The target is a CSD domain-containing protein from Chloroflexota.

Target sequence: MPYRDTWATCEKCGKQFIFTVEEQRRLNDLGFGVETPSLCPDCLRAEELTPGPHDGVVKWYDPDKGYGFIIQRSGNEIFFHRSGIGVTGPDRLRIKDGARVSYRVAPSGKGPQAVDVVPLEEEEGGPE

Starting antibody Fv, numbered sequentially along its heavy (H:) and light (L:) chains: VH: QVQLQESGPGLVKPSETLSLTCTVSGFIVGFYALHWVRQAPGKGLEWLGVIGRFEPPSYNTPFTSRLTISVDTSKNQFSLKLSSVTAADTAVYYCAREDSPHTLHWGQGTLVTVSS VL: EIVLTQSPDFQSVTPKEKVTITCRASQSVGTNLHWYQQKPDQSPKLLIKHASTLQSGIPSRFSGSGSGTDFTLTINSLEAEDAATYYCQQMSNNPVTFGQGTKLEIK

Predicted starting complex, target first:
């Protein structure tokens, strides 16, 4: 897989930045798209604090403890509690380590946390 | 990057209170279980206690009367106070974040010597 | 309290050889047993989590196995940089406990 450093321009602030090989490999390993980003790292981190919705990857979820963390596209982590899971019944079992999820960001007394966490379907529509 | 850095006086007199602060970057302290562990020179690792994200601190039995762990979310820090120290409390003190269930991501450690 | 007992306490080893370190728990911890490497003047570094899962960035010569009460850390082909003290750790029950450590030296 031939990754290479690529120049990009931030659509929000206009700053040019490098989409590094390291970042491309990280995004690929997590299952994010490896397309040239539209936001620089600083603007992406700021965008990830808005209510969303956003995409992420469940870093881990412990059903016994009732909480976990989602890896955001920026590489930051955001906390979620079981009460923030936005699906019921068997679909709750899809909230597990490595799962792709959509979520929103809500304030809390400890800082921003993820709510309305729902599993995302696979991108490809092929046979299951 | 997730980083934890201990700070505080390296020398504490016997009978006084040892006070350490863990300053972190790359995460918000209020959402994680946060631990203190120490290691006397040439010895093994000794768990001191934890402060949980939804729970009051829990301390290892020998320390319950002397140890206080607290979190300052406005500064993104957590701290340790150990009262009535003796030479036996000389150790490298580590702060740590619970990273996955049941594992620890460690700070760099700071040596505290208890001596007159 | 769950006591973790490591064996051996100390081992002097030749590069390229296989090294096996054991950890025995006084009661079952399932797979909630983790291995750390600590070099002099450094903090512990996670090697193996949940008995057998290799932590990201750790060389594949390290592996772990076991469940319940008996666990093993294996270094398949020892490198000079692997000279360190190794600890097992459980957090299945409070208090969190560590093995007493196994110090590896290079011959």
């Amino acid at each position: 897989m031939p990754y290479r450093d690529t120049w990009a321009t931030c659509e929000k602030c206009g700053k040019q930045f490098i989409f590094t090989v390291e970042e491309q490999r990280r995004l690929n390993d997590l299952g994010f798209g490896v397309e040239t980003p539209s936001l620089c790292p600083d603007c992406l981190r700021a965008e990830e604090l808005t209510p969303g919705p956003h995409d992420g990857v469940v870093k881990w979820y412990d059903p016994d403890k009732g909480y976990g963390f989602i890896i955001q596209r920026s590489g930051n982590e955001i906390f979620f509690h079981r009460s923030g899971i936005g699906v019921t019944g068997p679909d709750r079992l899809r909230i597990k380590d490595g799962a792709r999820v959509s979520y929103r960001v809500a304030p809390s007394g400890k800082g921003p946390q993820a709510v309305d966490v729902v599993p995302l379907e696979e991108e490809e529509g092929g046979p299951e | 990057q997730v980083q934890l850095q201990e700070s505080g006086p390296g020398l504490v007199k016997p009978s006084e209170t040892l006070s350490l602060t863990c300053t972190v970057s790359g995460f918000i302290v209020g959402f994680y279980a946060l631990h203190w562990v120490r290691q006397a020179p040439g010895k093994g690792l000794e768990w001191l206690g934890v402060i949980g994200r939804f729970e009051p601190p829990s301390y290892n039995t020998p320390f319950t009367s002397r140890l206080t762990i607290s979190v300052d979310t406005s500064k993104n820090q957590f701290s340790l106070k150990l009262s009535s120290v003796t030479a036996a409390d000389t150790a490298v003190y580590y702060c740590a974040r619970e990273d996955s269930p049941h594992t620890l991501h460690w700070g760099q450690g700071t040596l505290v010597t208890v001596s007159s | 309290e769950i006591v973790l007992t490591q064996s051996p306490d100390f081992q002097s080893v030749t590069p390229k050889e296989k090294v096996t370190i054991t950890c025995r728990a006084s009661q079952s911890v399932g797979t909630n047993l983790h291995w750390y490497q600590q070099k002099p003047d450094q903090s512990p570094k996670l090697l193996i989590k949940h008995a057998s899962t290799l932590q990201s960035g750790i060389p594949s010569r390290f592996s772990g196995s076991g469940s319940g009460t008996d666990f093993t850390l294996t270094i398949n082909s020892l490198e000079a940089e692997d000279a360190a003290t190794y600890y097992c750790q459980q957090m299945s029950n409070n208090p969190v406990t560590f093995g007493q450590g196994t110090k590896l030296e290079i011959k």

Every structure and every effect on binding described here comes from computation, not from measurement.

The first trial is H:F31N in CDR-H1, where H:Phe31 rests against target Phe69, Phe79 and the stretch from Lys110 to Gln113. The predicted effect is negative, and the starting design remains the current lead. The variant cannot be placed reliably on the target, but a small polar amide is probably a poor substitute for a ring on this partly aromatic surface.

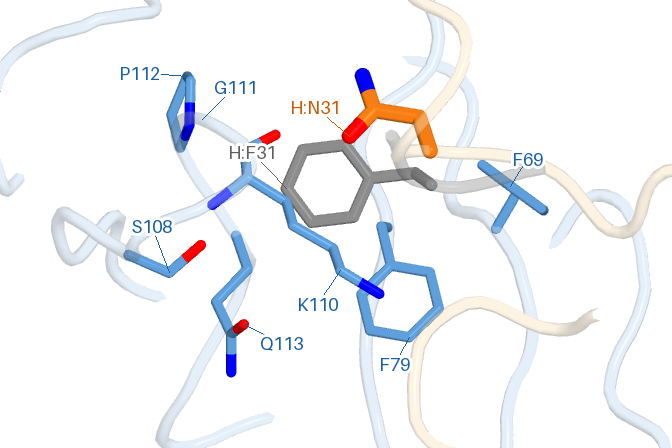
H:F31N is shown near target Phe69, Phe79 and Pro112, with the old side chain gray, the new one orange and target residues blue. The close-ups each come from a single predicted structure, whose polar contacts are dashed; the discussion ignores those that don't recur across predictions.

Next, H:G52E adds an acidic side chain in CDR-H2, where glycine has no steady contact with the target. The predicted effect is positive, and this variant becomes the current lead. H:Glu52 forms a salt bridge with target Lys65 and a hydrogen bond with target Tyr67. These gains apparently outweigh a cost next door, as H:Arg53 loses its hydrogen bonds to target Tyr67 and Lys110.

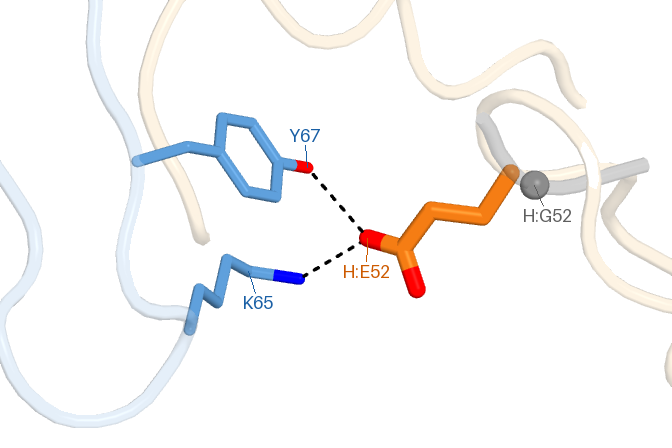
H:G52E is shown with target Lys65 and Tyr67.

H:A33F enlarges a CDR-H1 alanine that makes no consistent target contact. The swap has a strongly negative predicted effect. No dependable model of the complex emerges; the ring may need more room than this site offers.

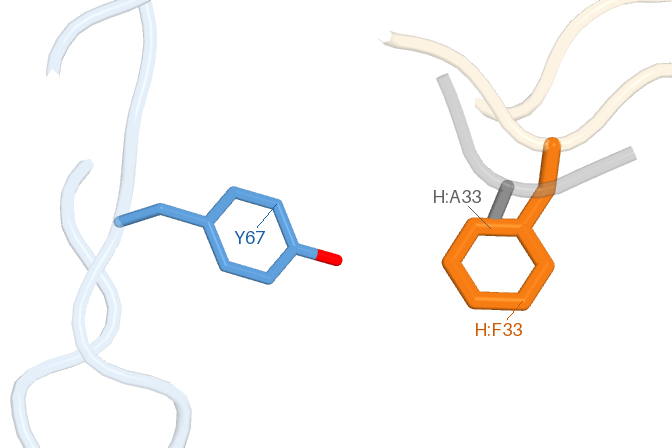
H:A33F appears beside target Tyr67.

With H:F31L, a branched aliphatic side chain replaces the ring lying against target Phe69, Phe79 and Lys110 through Gln113. The predicted effect is strongly negative, and the binding orientation becomes uncertain. Hydrophobicity alone seems insufficient here, which suggests that the flat shape of phenylalanine matters.

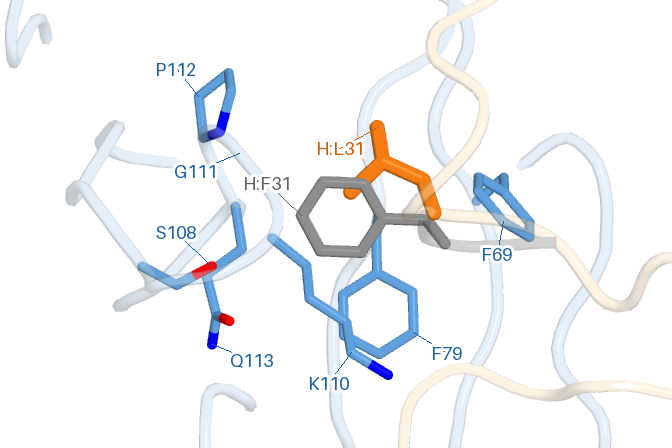
H:F31L is drawn with target Phe69, Phe79 and Lys110 through Gln113.

H:A33W puts an indole in place of the methyl group of H:Ala33, which has no steady target partner. In the prediction, the effect is strongly negative. As with phenylalanine, the antibody finds no convincing placement, consistent with a site that has little space for bulk.

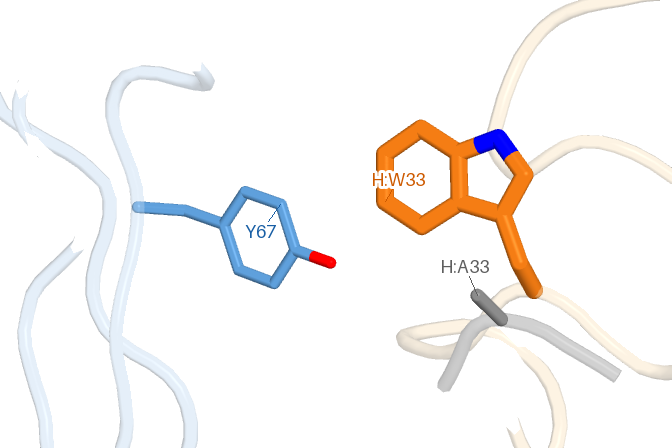
H:A33W is shown with target Tyr67.

H:F31W offers a larger aromatic to the patch that H:Phe31 covers, including target Phe69, Phe79 and Pro112. The predicted effect is negative. Tryptophan keeps those contacts, reaches target Ile78 and hydrogen bonds to the backbone of target Lys110. However, it no longer packs against target Lys110, Gly111 or Gln113, and H:Arg97 loses its salt bridge to target Glu77. The bigger ring probably shifts the fit.

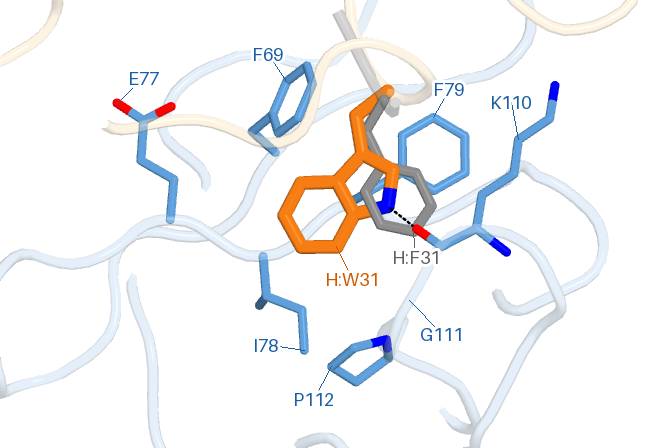
H:F31W appears among target Phe69, Ile78, Phe79, Lys110 and Pro112.

H:Y32F removes the hydroxyl from a CDR-H1 tyrosine that leans on target Phe69 and hydrogen bonds to target Glu77. This has a negative predicted effect. The ring still meets target Phe69, but the hydrogen bond is gone, as are the H:Phe31 contact with that same residue and the H:Glu52 salt bridge. New contacts from H:Val2 and H:Gly26 to target Glu77, and from H:Ile28 to target Pro112, do not compensate. The hydroxyl likely helps keep the interface aligned.

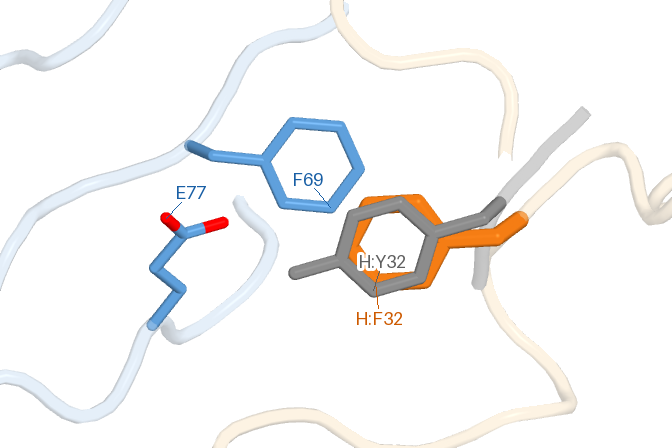
H:Y32F is shown with target Phe69 and Glu77.

In CDR-H3, H:D99M replaces an aspartate that has a salt bridge to target Lys59 and a backbone hydrogen bond to target Trp60. The predicted effect is large and negative. The modelled complex is too uncertain to read, but uncharged methionine cannot form the salt bridge, a plausible cause.

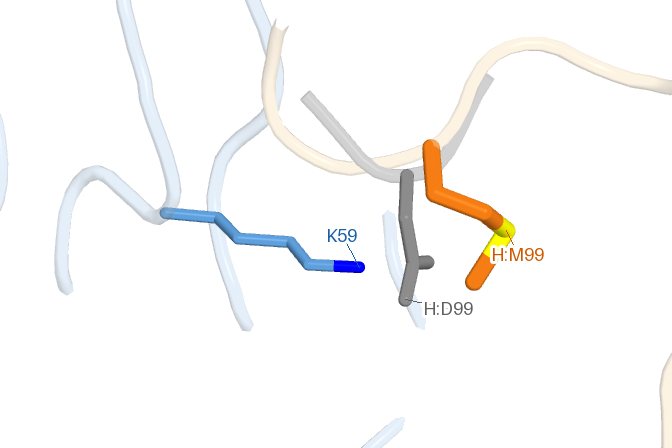
H:D99M is drawn beside target Lys59.

H:R97Y changes a CDR-H3 arginine in mixed surroundings: it pairs with target Glu77 but lies near the like charge of target Lys59. The predicted effect comes out negative. Tyrosine hydrogen bonds to the lysine, while H:Val2 and the H:Gly26 backbone pick up the glutamate. Relieving the repulsion apparently does not repay the loss of arginine's charge or flexible shape.

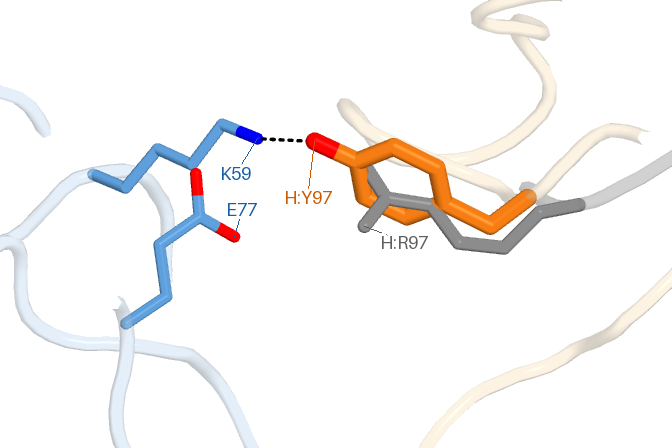
H:R97Y appears with target Lys59 and Glu77.

Further along CDR-H3, H:P101Y exchanges a proline that sits against target Trp60 for tyrosine. The predicted effect is strongly negative, with no trustworthy arrangement of the complex. Although aromatic rings can pair well, this spot may depend on proline's compact shape or its restraint of the backbone.

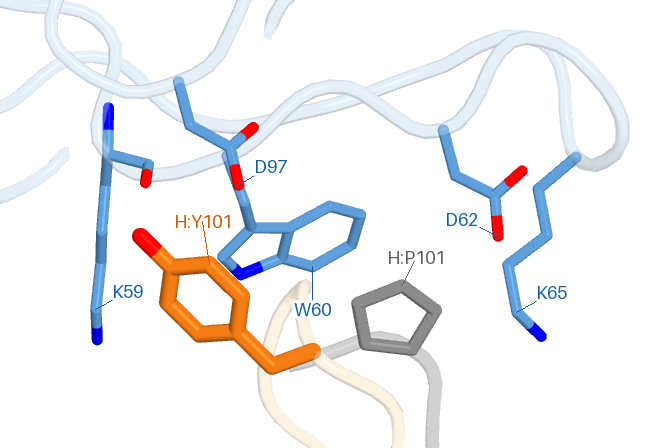
H:P101Y is laid onto the earlier design's pose, near target Lys59, Trp60 and Asp62.

H:P101E gives the same position a flexible acid in place of the ring touching target Trp60. Again the predicted effect is strongly negative. New contacts cannot be assigned with confidence, but a similar result from such different chemistry points to the loss of proline itself.

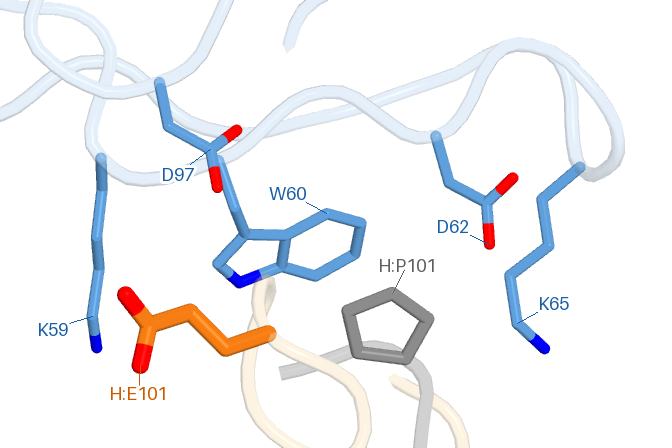
H:P101E is overlaid on the earlier design's pose, with target Lys59, Trp60 and Asp62.

H:R53P introduces proline into CDR-H2, where H:Arg53 lies against target Phe79 in the current lead. The predicted effect is strongly positive, and the swap joins H:G52E in the current lead. H:Pro53 packs against target Tyr67, and H:Gly30 gains a backbone hydrogen bond to target Lys110, although H:Arg97 loses its salt bridge to target Glu77. Proline may hold the loop in a suitable shape, and removing a positive charge near target Lys65 and Lys110 may also help.

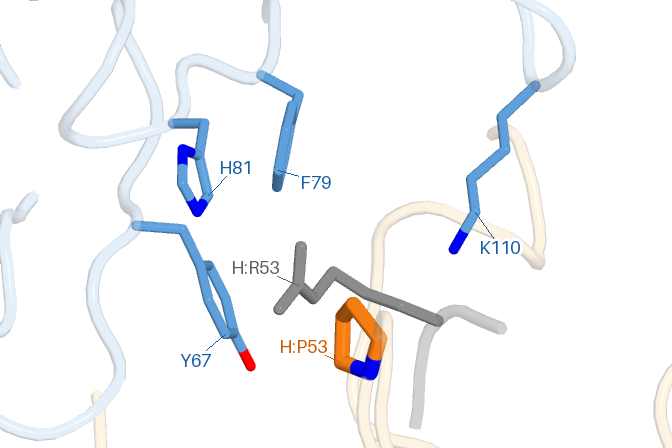
H:R53P is shown with target Tyr67, Phe79, His81 and Lys110.

On this background, H:F31T shortens the residue that still spans target Phe69, Phe79 and Lys110 through Gln113. A negative predicted effect follows. Threonine reaches only target Phe79 and Lys110. H:Pro53 gains a contact with target Phe79, but the H:Gly30 hydrogen bond and the H:Asp99 salt bridge disappear. Like the other replacements here, threonine seems unable to reproduce the fit of the phenyl ring.

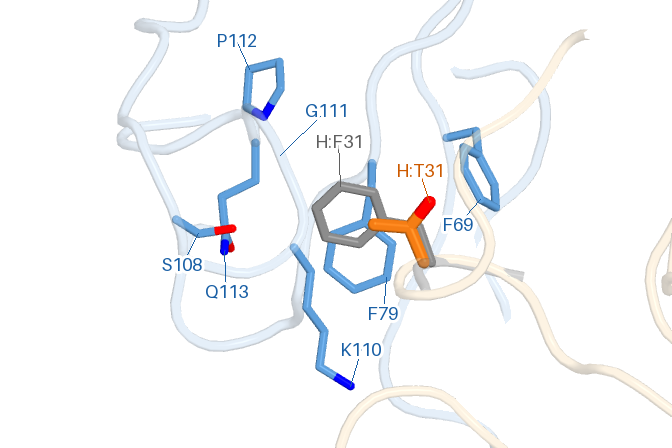
H:F31T is drawn with target Phe69, Phe79, Lys110 and Pro112.

H:P101D places a short acid where H:Pro101 meets target Trp60. The predicted effect is strongly negative. Aspartate gives up that packing and only grazes target Lys59. In CDR-H1, the hydrogen bonds of H:Gly30 and H:Tyr32 are lost, along with the H:Phe31 contact to target Phe69, while H:Ile28, H:Glu52 and H:Pro53 find new packing. Such scattered changes suggest that the proline helps seat the whole antibody.

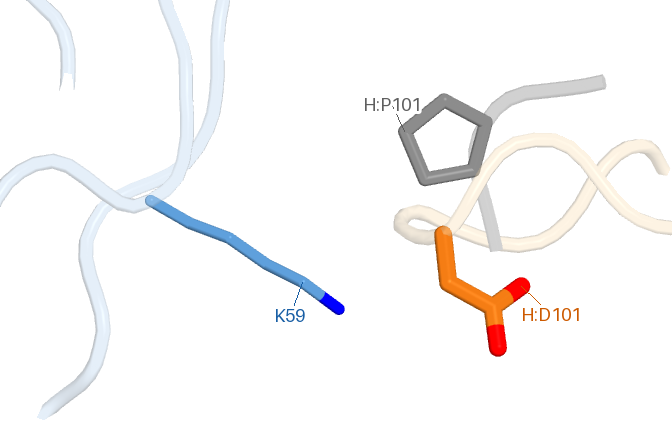
H:P101D appears near target Lys59, with the old binder laid onto the new pose.

On the light chain, L:Q55E adds a charge at a CDR-L2 glutamine with no stable target contact. The predicted effect is about neutral, and the swap is not carried forward. The glutamate does not engage the target either, which may be why so little changes. A hydrogen bond appears between H:His102 and target Asp62 without evident benefit.

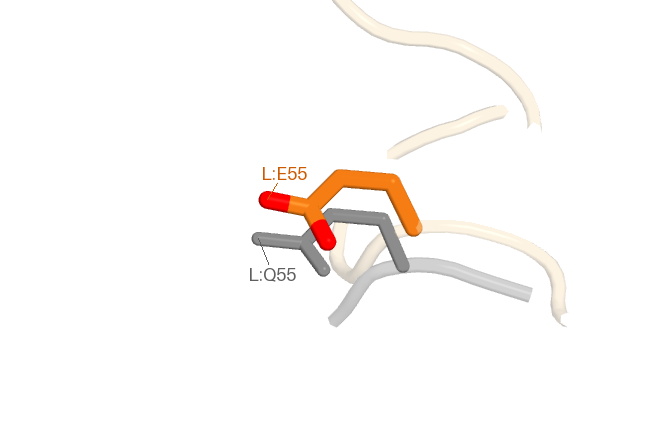
L:Q55E is shown with no target residue close enough to draw.

H:E52R reverses the charge of the glutamate that pairs with target Lys65 and hydrogen bonds to target Tyr67. Its predicted effect is strongly negative. Arginine finds no steady partner, H:Glu98 loses its own salt bridge to target Lys65, and H:Phe54 comes away from target Lys110. A long cation probably suits the neighborhood of target Lys65 poorly, whereas an acid complements it.

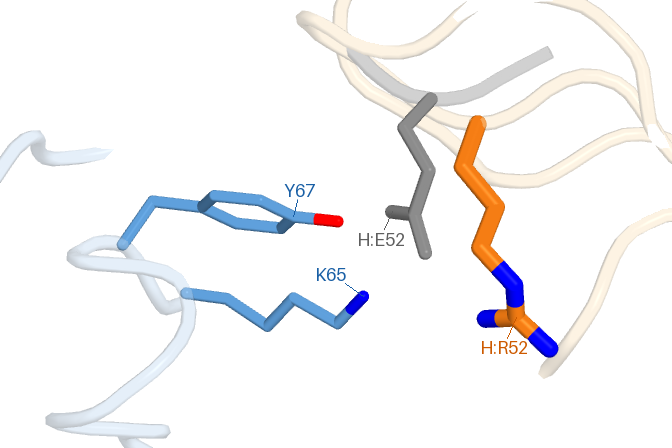
H:E52R is drawn with target Lys65 and Tyr67.

The best design overall carries H:G52E + H:R53P. Relative to the start, the predicted effect is strongly positive, though confidence in the modelled interface is only moderate.

Final sequence: VH: QVQLQESGPGLVKPSETLSLTCTVSGFIVGFYALHWVRQAPGKGLEWLGVIEPFEPPSYNTPFTSRLTISVDTSKNQFSLKLSSVTAADTAVYYCAREDSPHTLHWGQGTLVTVSS VL: EIVLTQSPDFQSVTPKEKVTITCRASQSVGTNLHWYQQKPDQSPKLLIKHASTLQSGIPSRFSGSGSGTDFTLTINSLEAEDAATYYCQQMSNNPVTFGQGTKLEIK

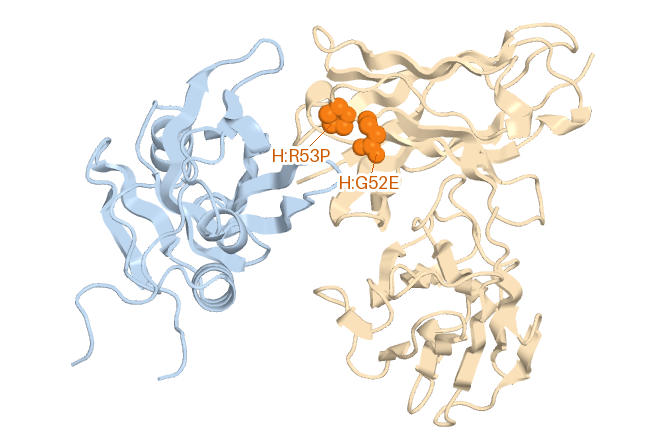
The whole final complex shows the target in pale blue and the binder in pale orange, with the H:G52E + H:R53P side chains as orange spheres.

Against this target, the predictions favor heavy-chain loops that cover the exposed aromatics with well-fitted rings and meet the lysines with acids. H:Phe31 spans target Phe69, Phe79 and Lys110 through Gln113, and is preferred over every smaller or larger replacement tried. H:Tyr32 supplies a ring for target Phe69 and a hydroxyl for target Glu77. H:Pro53 and H:Pro101 provide compact, rigid surfaces for target Tyr67 and Trp60, respectively. H:Glu52 pairs with target Lys65, and H:Asp99 with target Lys59. H:Phe54 and H:Glu98 also make modelled contacts, though no swap tests them.

The predictions disfavor bulky aromatics in place of H:Ala33, a positive charge in place of H:Glu52, methionine for H:Asp99, and acids or tyrosine for H:Pro101. They also prefer H:Arg97 to tyrosine, although that comparison comes before the arginine loses its salt bridge. Above all, they favor new contacts that leave the central packing intact, since an extra hydrogen bond alone does not ensure better predicted binding.